# Mutating a minibinder against a phage head-tail adaptor protein

The site on this head-tail adaptor protein, from an unclassified Caudoviricetes virus, mixes carboxylates, exposed backbone and nonpolar side chains. A binder has to cover the greasy parts without leaving the polar groups stripped of water and partners.

Target sequence: MTLSVGQLNRRLQFQEDVGGKDAAGDHVEDWRNTKRRWAAYRARSMRERMASQQVLRDSDTEFTVRDDTFTRAIAPETMRIIHRGQIFEIVGIQPTQDLEDGLVILASSRPDKRGARAPQE

Starting binder, 69 residues: SPLYVIPGQADRPPEEWERRIAKMEDRVASSRGRSPETRARYQRKLERLRATSPEALRVRAEMLRRRGQ

Backbone model:
């Protein structure tokens, strides 16, 4: 079973932190745009989140994308998603339950700190 | 489970995971001059990555098989 084009109606911009250390030795983030992908969107209910494993409970969002060379290589710890001007932290990635060519990206829309915004271009 | 999964790649080299861990450990160590929120975010990312170790994934799969009996 494969994802249909009609299901993938959300445009995601992926970014990677390619930053380095400043003179004091602190890491300074430098979020650079990488690839864009179409995705299906689903909000996770509170019931689903509470039933999840502890490391996944922060995820309030699922983005389903096609499995390809780029999506297979997503590193949640150094990459993030911009969707409709909002930053999503990538929590984890799982195979789709019923689809052979998809990946489910578990994401969190909750910023840890007010004032964080999508990078302006 | 929160697997980093590539279809058809059941056995990724442990060296890849170890390099990713080392990178994130360095970022946590290099966050002393950053906000508490940034330090906590990096610590959470490290915790999530640790939870996806090849060994942890194998142990979890075995645990689920035993409970499914």
């Amino acid at each position: 079973m494969t994802l249909s084009v009609g299901q993938l109606n959300r445009r995601l911009q992926f970014q990677e932190d390619v930053g380095g250390k400043d003179a004091a030795g602190d890491h300074v983030e430098d979020w650079r745009n990488t690839k864009r992908r179409w995705a299906a969107y689903r909000a996770r209910s509170m019931r689903e989140r509470m039933a999840s494993q502890q490391v996944l409970r922060d995820s309030d969002t699922e983005f389903t994308v096609r499995d390809d060379t780029f999506t297979r290589a997503i590193a949640p710890e150094t990459m993030r998603i911009i969707h409709r001007g909002q930053i999503f932290e990538i929590v984890g990635i799982q195979p789709t339950q019923d689809l052979e060519d998809g990946l489910v990206i578990l994401a969190s829309s909750r910023p840890d700190k007010r004032g964080a915004r999508a990078p302006q271009e | 489970s929160p697997l980093y999964v590539i279809p058809g790649q059941a056995d990724r080299p442990p060296e890849e995971w170890e390099r990713r861990i080392a990178k994130m450990e360095d970022r946590v160590a290099s966050s002393r001059g950053r906000s508490p929120e940034t330090r906590a975010r990096y610590q959470r990312k490290l915790e999530r990555l640790r939870a996806t170790s090849p060994e942890a994934l194998r142990v979890r799969a075995e645990m689920l098989r035993r409970r499914g009996q």

All structures and binding changes here are computed by a model rather than measured. Each design is compared with the baseline, the best binder so far. Residues belong to the binder unless marked as the target's.

## Proline in place of Tyr4, glutamate in place of Arg41, methionine in place of Lys45

Loop residue Tyr4 grazes target Ile93. In the third helix, Arg41 forms a salt bridge with target Glu29 and Lys45 lies against target Glu77. This variant is a drop, predicted to bind worse.

The binder shifts, Pro4 has no lasting contact, and Met45 only brushes the target. Glu41 pairs with target Lys113 but sits near target Glu89, so removing positive charge beside an acidic surface is a plausible cost.

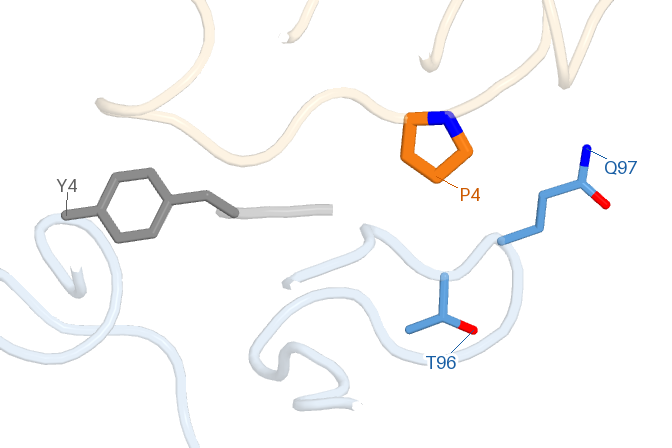
Proline in place of Tyr4 near target Thr96 and Gln97, with the old binder overlaid on the new pose (old side chain gray, new orange, target blue). The close-ups each come from a single predicted structure, whose polar contacts are dashed; the text follows the consensus of the predictions, so the two can differ.

## Alanine in place of Pro36

Pro36, in the third helix, has no steady hold on the target. There is reason to expect that alanine makes binding neither stronger nor weaker. It stays out of contact too, which probably explains the indifference.

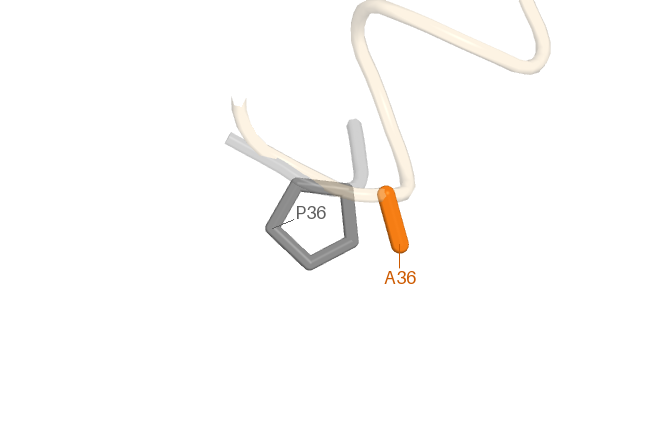
Alanine in place of Pro36, with no target residue close enough to draw.

## Proline in place of Tyr4

Tyr4, only grazing target Ile93, is now mutated alone. With proline introduced, predicted affinity holds steady. Pro4 rests on target Leu56 and Gln94. The tyrosine seems dispensable in this pose, which points to the mutations at 41 and 45 for the earlier loss.

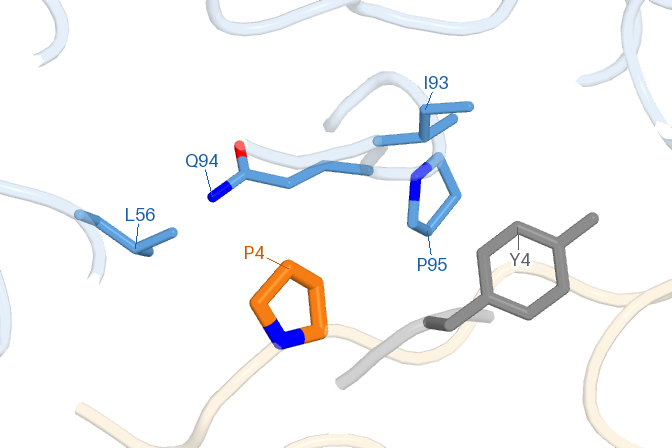
Proline in place of Tyr4, old binder overlaid, with target Leu56, Ile93, Gln94 and Pro95.

## Alanine in place of Asp26, methionine in place of Arg48, isoleucine in place of Leu49

Asp26, in the second helix, pairs with target Lys21. In the third, Arg48 bridges target Asp58 and Glu89 and touches target Val91, while Leu49 meets target Glu77. Status of these mutations: predicted affinity diminished versus the baseline.

Ala26 loses contact, Met48 lies on target Pro76, Glu77 and Val91, and Ile49 keeps leucine's partner. Nonpolar packing apparently fails to repay the lost salt bridges.

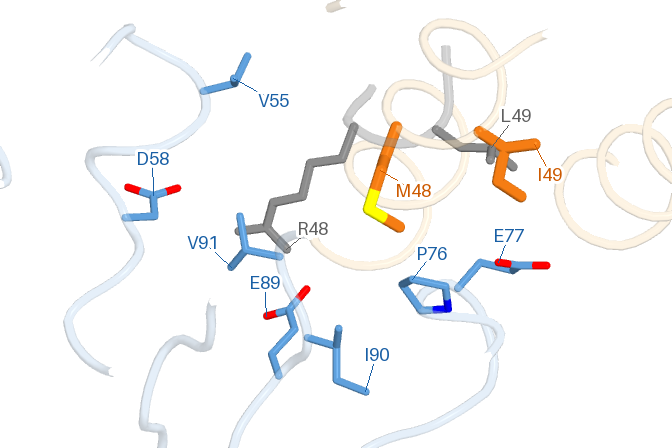
Methionine in place of Arg48 and isoleucine in place of Leu49, with target Asp58, Glu77, Glu89 and Val91.

## Threonine in place of Tyr42, valine in place of Lys45, asparagine in place of Arg48

Tyr42 rests on target His27 and hydrogen-bonds to target Glu29; Lys45 and Arg48 face the acidic patch around target Glu77 and Glu89. This variant is a drop, with weaker modelled binding.

Thr42 falls out of contact, Val45 still meets target Glu77, and Asn48 touches target Val55. These shorter, neutral side chains probably lack both reach and charge.

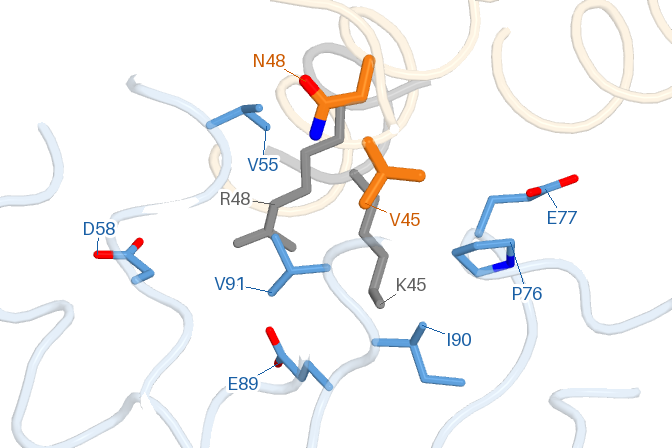
Asparagine in place of Arg48 and valine in place of Lys45, with target Val55, Asp58, Glu77 and Glu89.

## Tyrosine in place of Pro2, serine in place of Pro7, arginine in place of Lys45

Pro2 skims target Gln53 and Gln94, Pro7 in the first helix sits on target Leu103, and Lys45 on target Glu77. These mutations are expected to leave binding about the same.

Arg45 adds a salt bridge to target Glu89, but Tyr2 is unengaged and Ser7 merely brushes target Ile93. Gains and losses may cancel.

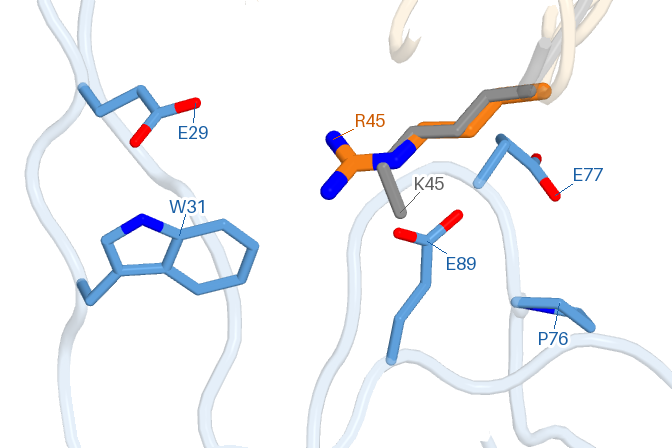
Arginine in place of Lys45, with target Glu29, Glu77 and Glu89.

## Asparagine in place of Ser1, phenylalanine in place of Val5, glutamate in place of Arg32

Of these loop residues, Val5 leans on target Pro95, Ser1 skims target Gln53 and Gln94, and Arg32 grazes target Asp26. With the mutations introduced, computed affinity is essentially unchanged.

Phe5 keeps that packing and adds a backbone hydrogen bond to target Ile93. Asn1 and Glu32 remain peripheral, perhaps why even a charge reversal is tolerated.

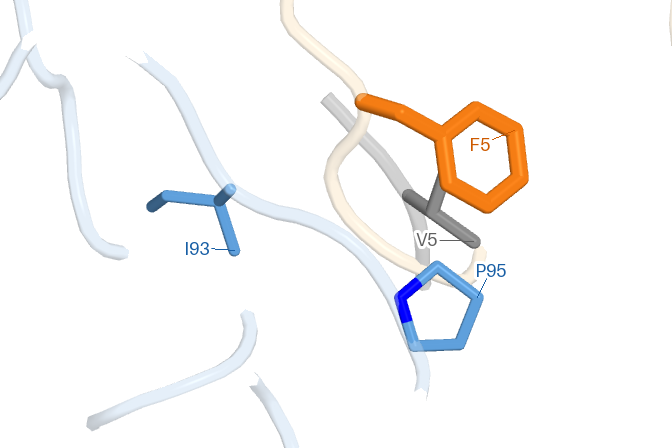
Phenylalanine in place of Val5, with target Ile93 and Pro95.

## Arginine in place of Pro2, valine in place of Leu3, glutamine in place of Arg27

Pro2 and Leu3 touch the target only lightly, near its Gln94. Arg27, in the second helix, engages the carboxylate and backbone of target Asp17 and lies against target His27. Status of these mutations: predicted affinity retained.

Arg2 and Val3 contribute little contact, and Gln27 keeps only target His27, suggesting the salt bridge is not essential.

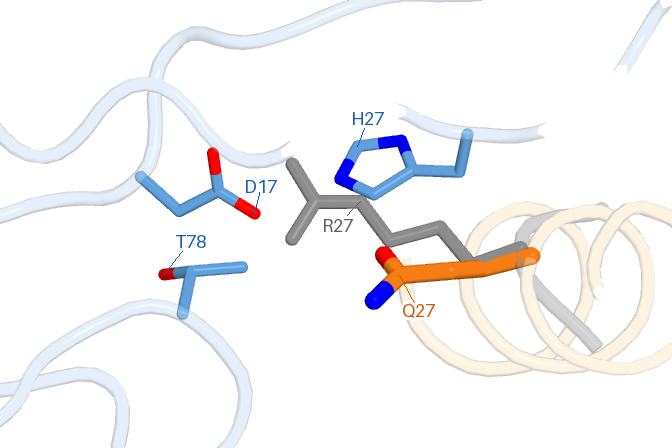
Glutamine in place of Arg27, with target Asp17, His27 and Thr78.

## Glycine in place of Ser1, leucine in place of Ile6, tyrosine in place of Arg20

Ser1 is peripheral, loop residue Ile6 touches target Arg72, and Arg20 in the second helix pairs with target Glu77. This variant is a drop, predicted to bind far worse.

The pose shifts, bringing Leu6 onto target Pro76 and Ile93. Tyr20 meets target Glu77 without a charge, and Lys45 and Leu49 lose that residue. Disruption around this carboxylate is a likely cause, though no single mutation can be blamed.

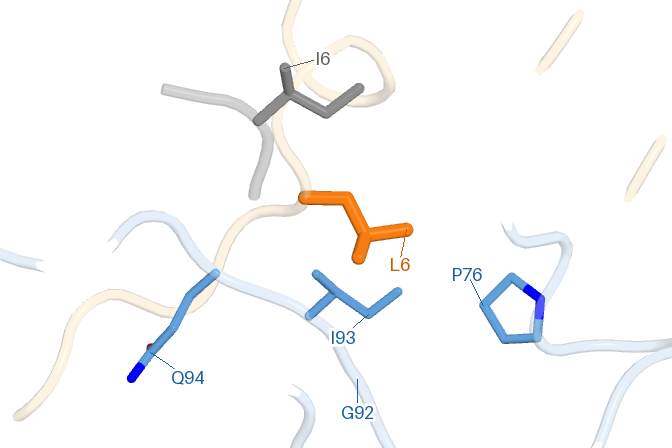
Leucine in place of Ile6, old binder overlaid, with target Pro76, Ile93 and Gln94.

## Isoleucine in place of Leu49, phenylalanine in place of Ala51, alanine in place of Arg60

Of these third-helix residues, only Leu49 has a steady partner, target Glu77. There is reason to expect binding that is neither stronger nor weaker.

In a shifted pose, Ile49 keeps that partner, Phe51 reaches target Gln53 and Val55, and Ala60 grazes target Pro95. The extra aromatic surface brings no evident benefit.

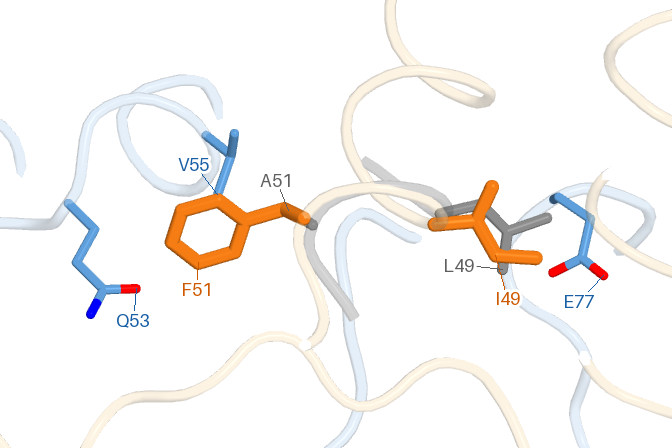
Phenylalanine in place of Ala51 and isoleucine in place of Leu49, with target Gln53, Val55 and Glu77.

## Threonine in place of Ile6, alanine in place of Gly8, arginine in place of Lys45

Ile6 touches target Arg72, Gly8 in the first helix has no partner, and Lys45 meets target Glu77. With these mutations introduced, predicted affinity rises, and this design becomes the baseline.

Thr6 hydrogen-bonds to the backbone of target Arg72 and packs against target Ile93 and Leu103, while Ala8 rests on target Arg72. Arg45 bonds to the backbone of target Glu77 and pairs with target Glu89. The pose shifts, engaging Tyr4 and costing Arg48 its salt bridges. Better matched polar groups and packing may explain the gain, but the credit cannot be divided.

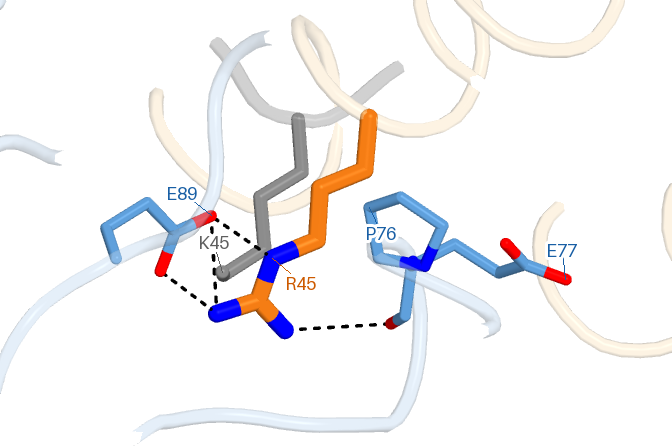
Arginine in place of Lys45, with target Pro76, Glu77 and Glu89.

## Glutamate in place of Asp11

Asp11, in the first helix, makes no lasting target contact. Status of this mutation: computed affinity diminished versus the baseline.

Glu11 makes none either. Although Arg48 regains its salt bridges, Val5, Ala8 and Arg12 lose packing, so the effect seems indirect.

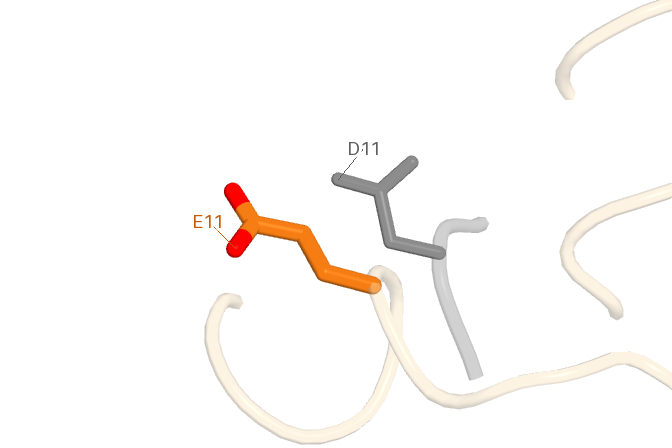
Glutamate in place of Asp11, old binder overlaid, with no target residue close enough to draw.

## Methionine in place of Gly33, serine in place of Arg60, tyrosine in place of Arg67

The backbone of loop residue Gly33 hydrogen-bonds to target Asp26. In the third helix, Arg60 grazes target Pro95 and Arg67 lies on target Leu99. This variant is a drop, expected to bind less well.

Met33 trades the hydrogen bond for packing, while Ser60, Tyr67 and nearby Leu64 lose contact. Either the altered loop or the loosened helix end could be responsible.

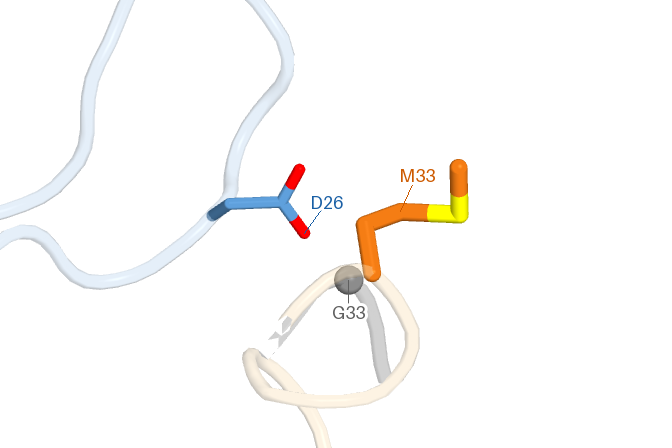
Methionine in place of Gly33, with target Asp26.

## Proline in place of Tyr4

In the current baseline, Tyr4 packs against target Pro76 and Val91 and hydrogen-bonds to the backbone of target Glu77. There is reason to expect that proline makes binding weaker.

The binder shifts and Pro4 only skims target Gln94 and Pro95. The same mutation was neutral earlier, probably because tyrosine then had little to lose.

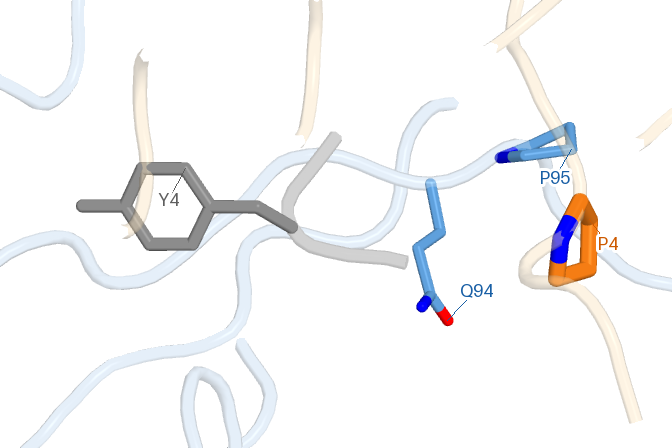
Proline in place of Tyr4, old binder overlaid, with target Gln94 and Pro95.

## Tyrosine in place of Arg32, arginine in place of Tyr42, glutamate in place of Leu64

Arg32 grazes target Asp26, Tyr42 holds target His27 and Glu29, and Leu64 in the third helix covers target Pro95 and Leu99. With these mutations introduced, modelled affinity falls.

Tyr32 gains a backbone hydrogen bond to target Asp26, and Arg42 keeps target His27 but loses Glu29. Glu64 is disengaged, as might be expected of a carboxylate facing nonpolar residues.

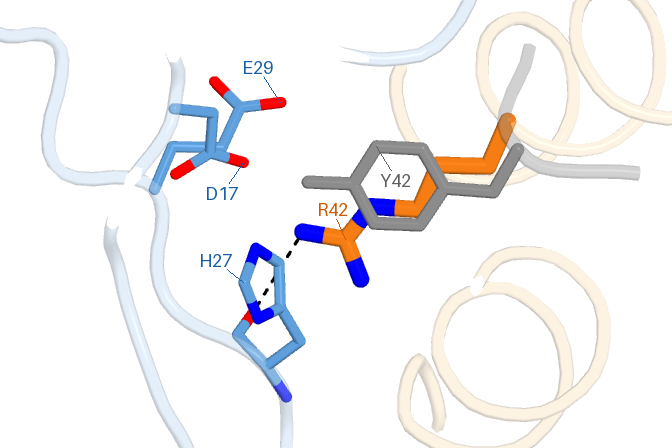
Arginine in place of Tyr42, with target Asp17, His27 and Glu29.

## Histidine in place of Pro2, methionine in place of Tyr4, tyrosine in place of Ser30

Pro2 now sits against target Leu56, Gln94 and Leu106, and Tyr4 against target Pro76 and Val91. Ser30, in the second helix, contacts target Asp26 and His27. Status of these mutations: predicted affinity below the baseline's.

Tyr30 keeps a backbone bond to target His27, but the pose shifts and His2 and Met4 make only glancing contact. A looser N-terminal loop may be the cost.

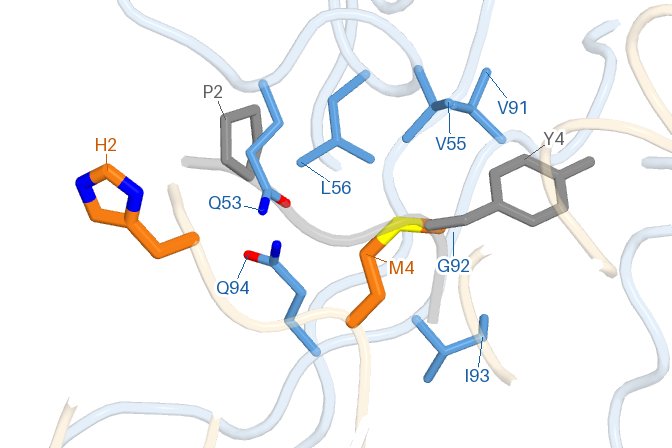
Methionine in place of Tyr4 and histidine in place of Pro2, old binder overlaid, with target Leu56, Val91, Ile93 and Gln94.

## Alanine in place of Ser53

Ser53, in the third helix, has no steady target contact. The alanine variant is a keeper, predicted to bind better, and becomes the baseline.

Ala53 has no partner either, but the pose shifts: Leu3 meets target Leu56 and Tyr4 target Pro95, while Pro2 loses packing. Alanine favors helices, which may help, but the contacts do not explain the gain.

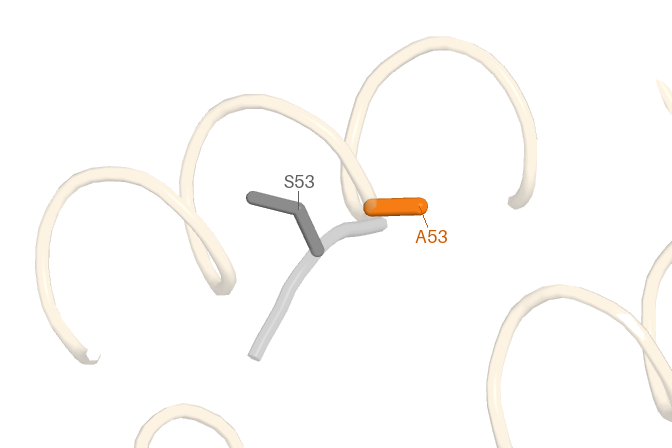
Alanine in place of Ser53, with no target residue close enough to draw.

## The resulting binder

The best design carries Thr6, Ala8, Arg45 and Ala53. It is predicted to bind far better than the start, with a confidently modelled interface.

Final sequence: SPLYVTPAQADRPPEEWERRIAKMEDRVASSRGRSPETRARYQRRLERLRATAPEALRVRAEMLRRRGQ

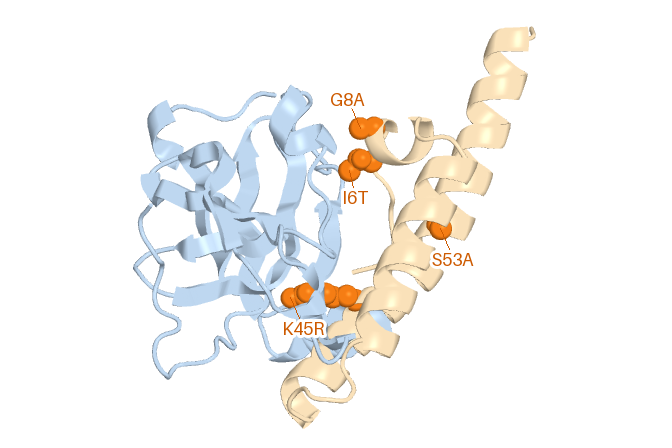
The final complex, target pale blue and binder pale orange, with side chains that differ from the start as orange spheres.

## What this target wants

The predictions favor long, positive side chains facing the target's carboxylates: Arg20 at target Glu77, Arg41 at Glu29, Arg45 at Glu89, and Arg48 at Asp58 and Glu89. Designs that remove these charges fare worse, though always with other mutations present. Around target Lys21, Asp26 and His27, they favor keeping the binder's acidic Asp26, small Ser30 and Gly33, and aromatic Tyr42.

The N-terminal region does best with tyrosine at 4 and compact residues at 6 and 8, together covering target Arg72, Ile93, Pro95 and Leu103. The predictions argue against acids at 41 or 64, and against replacing Tyr4 once it is engaged. Positions without target contacts also need care: the model favors alanine at 53 and disfavors glutamate at 11.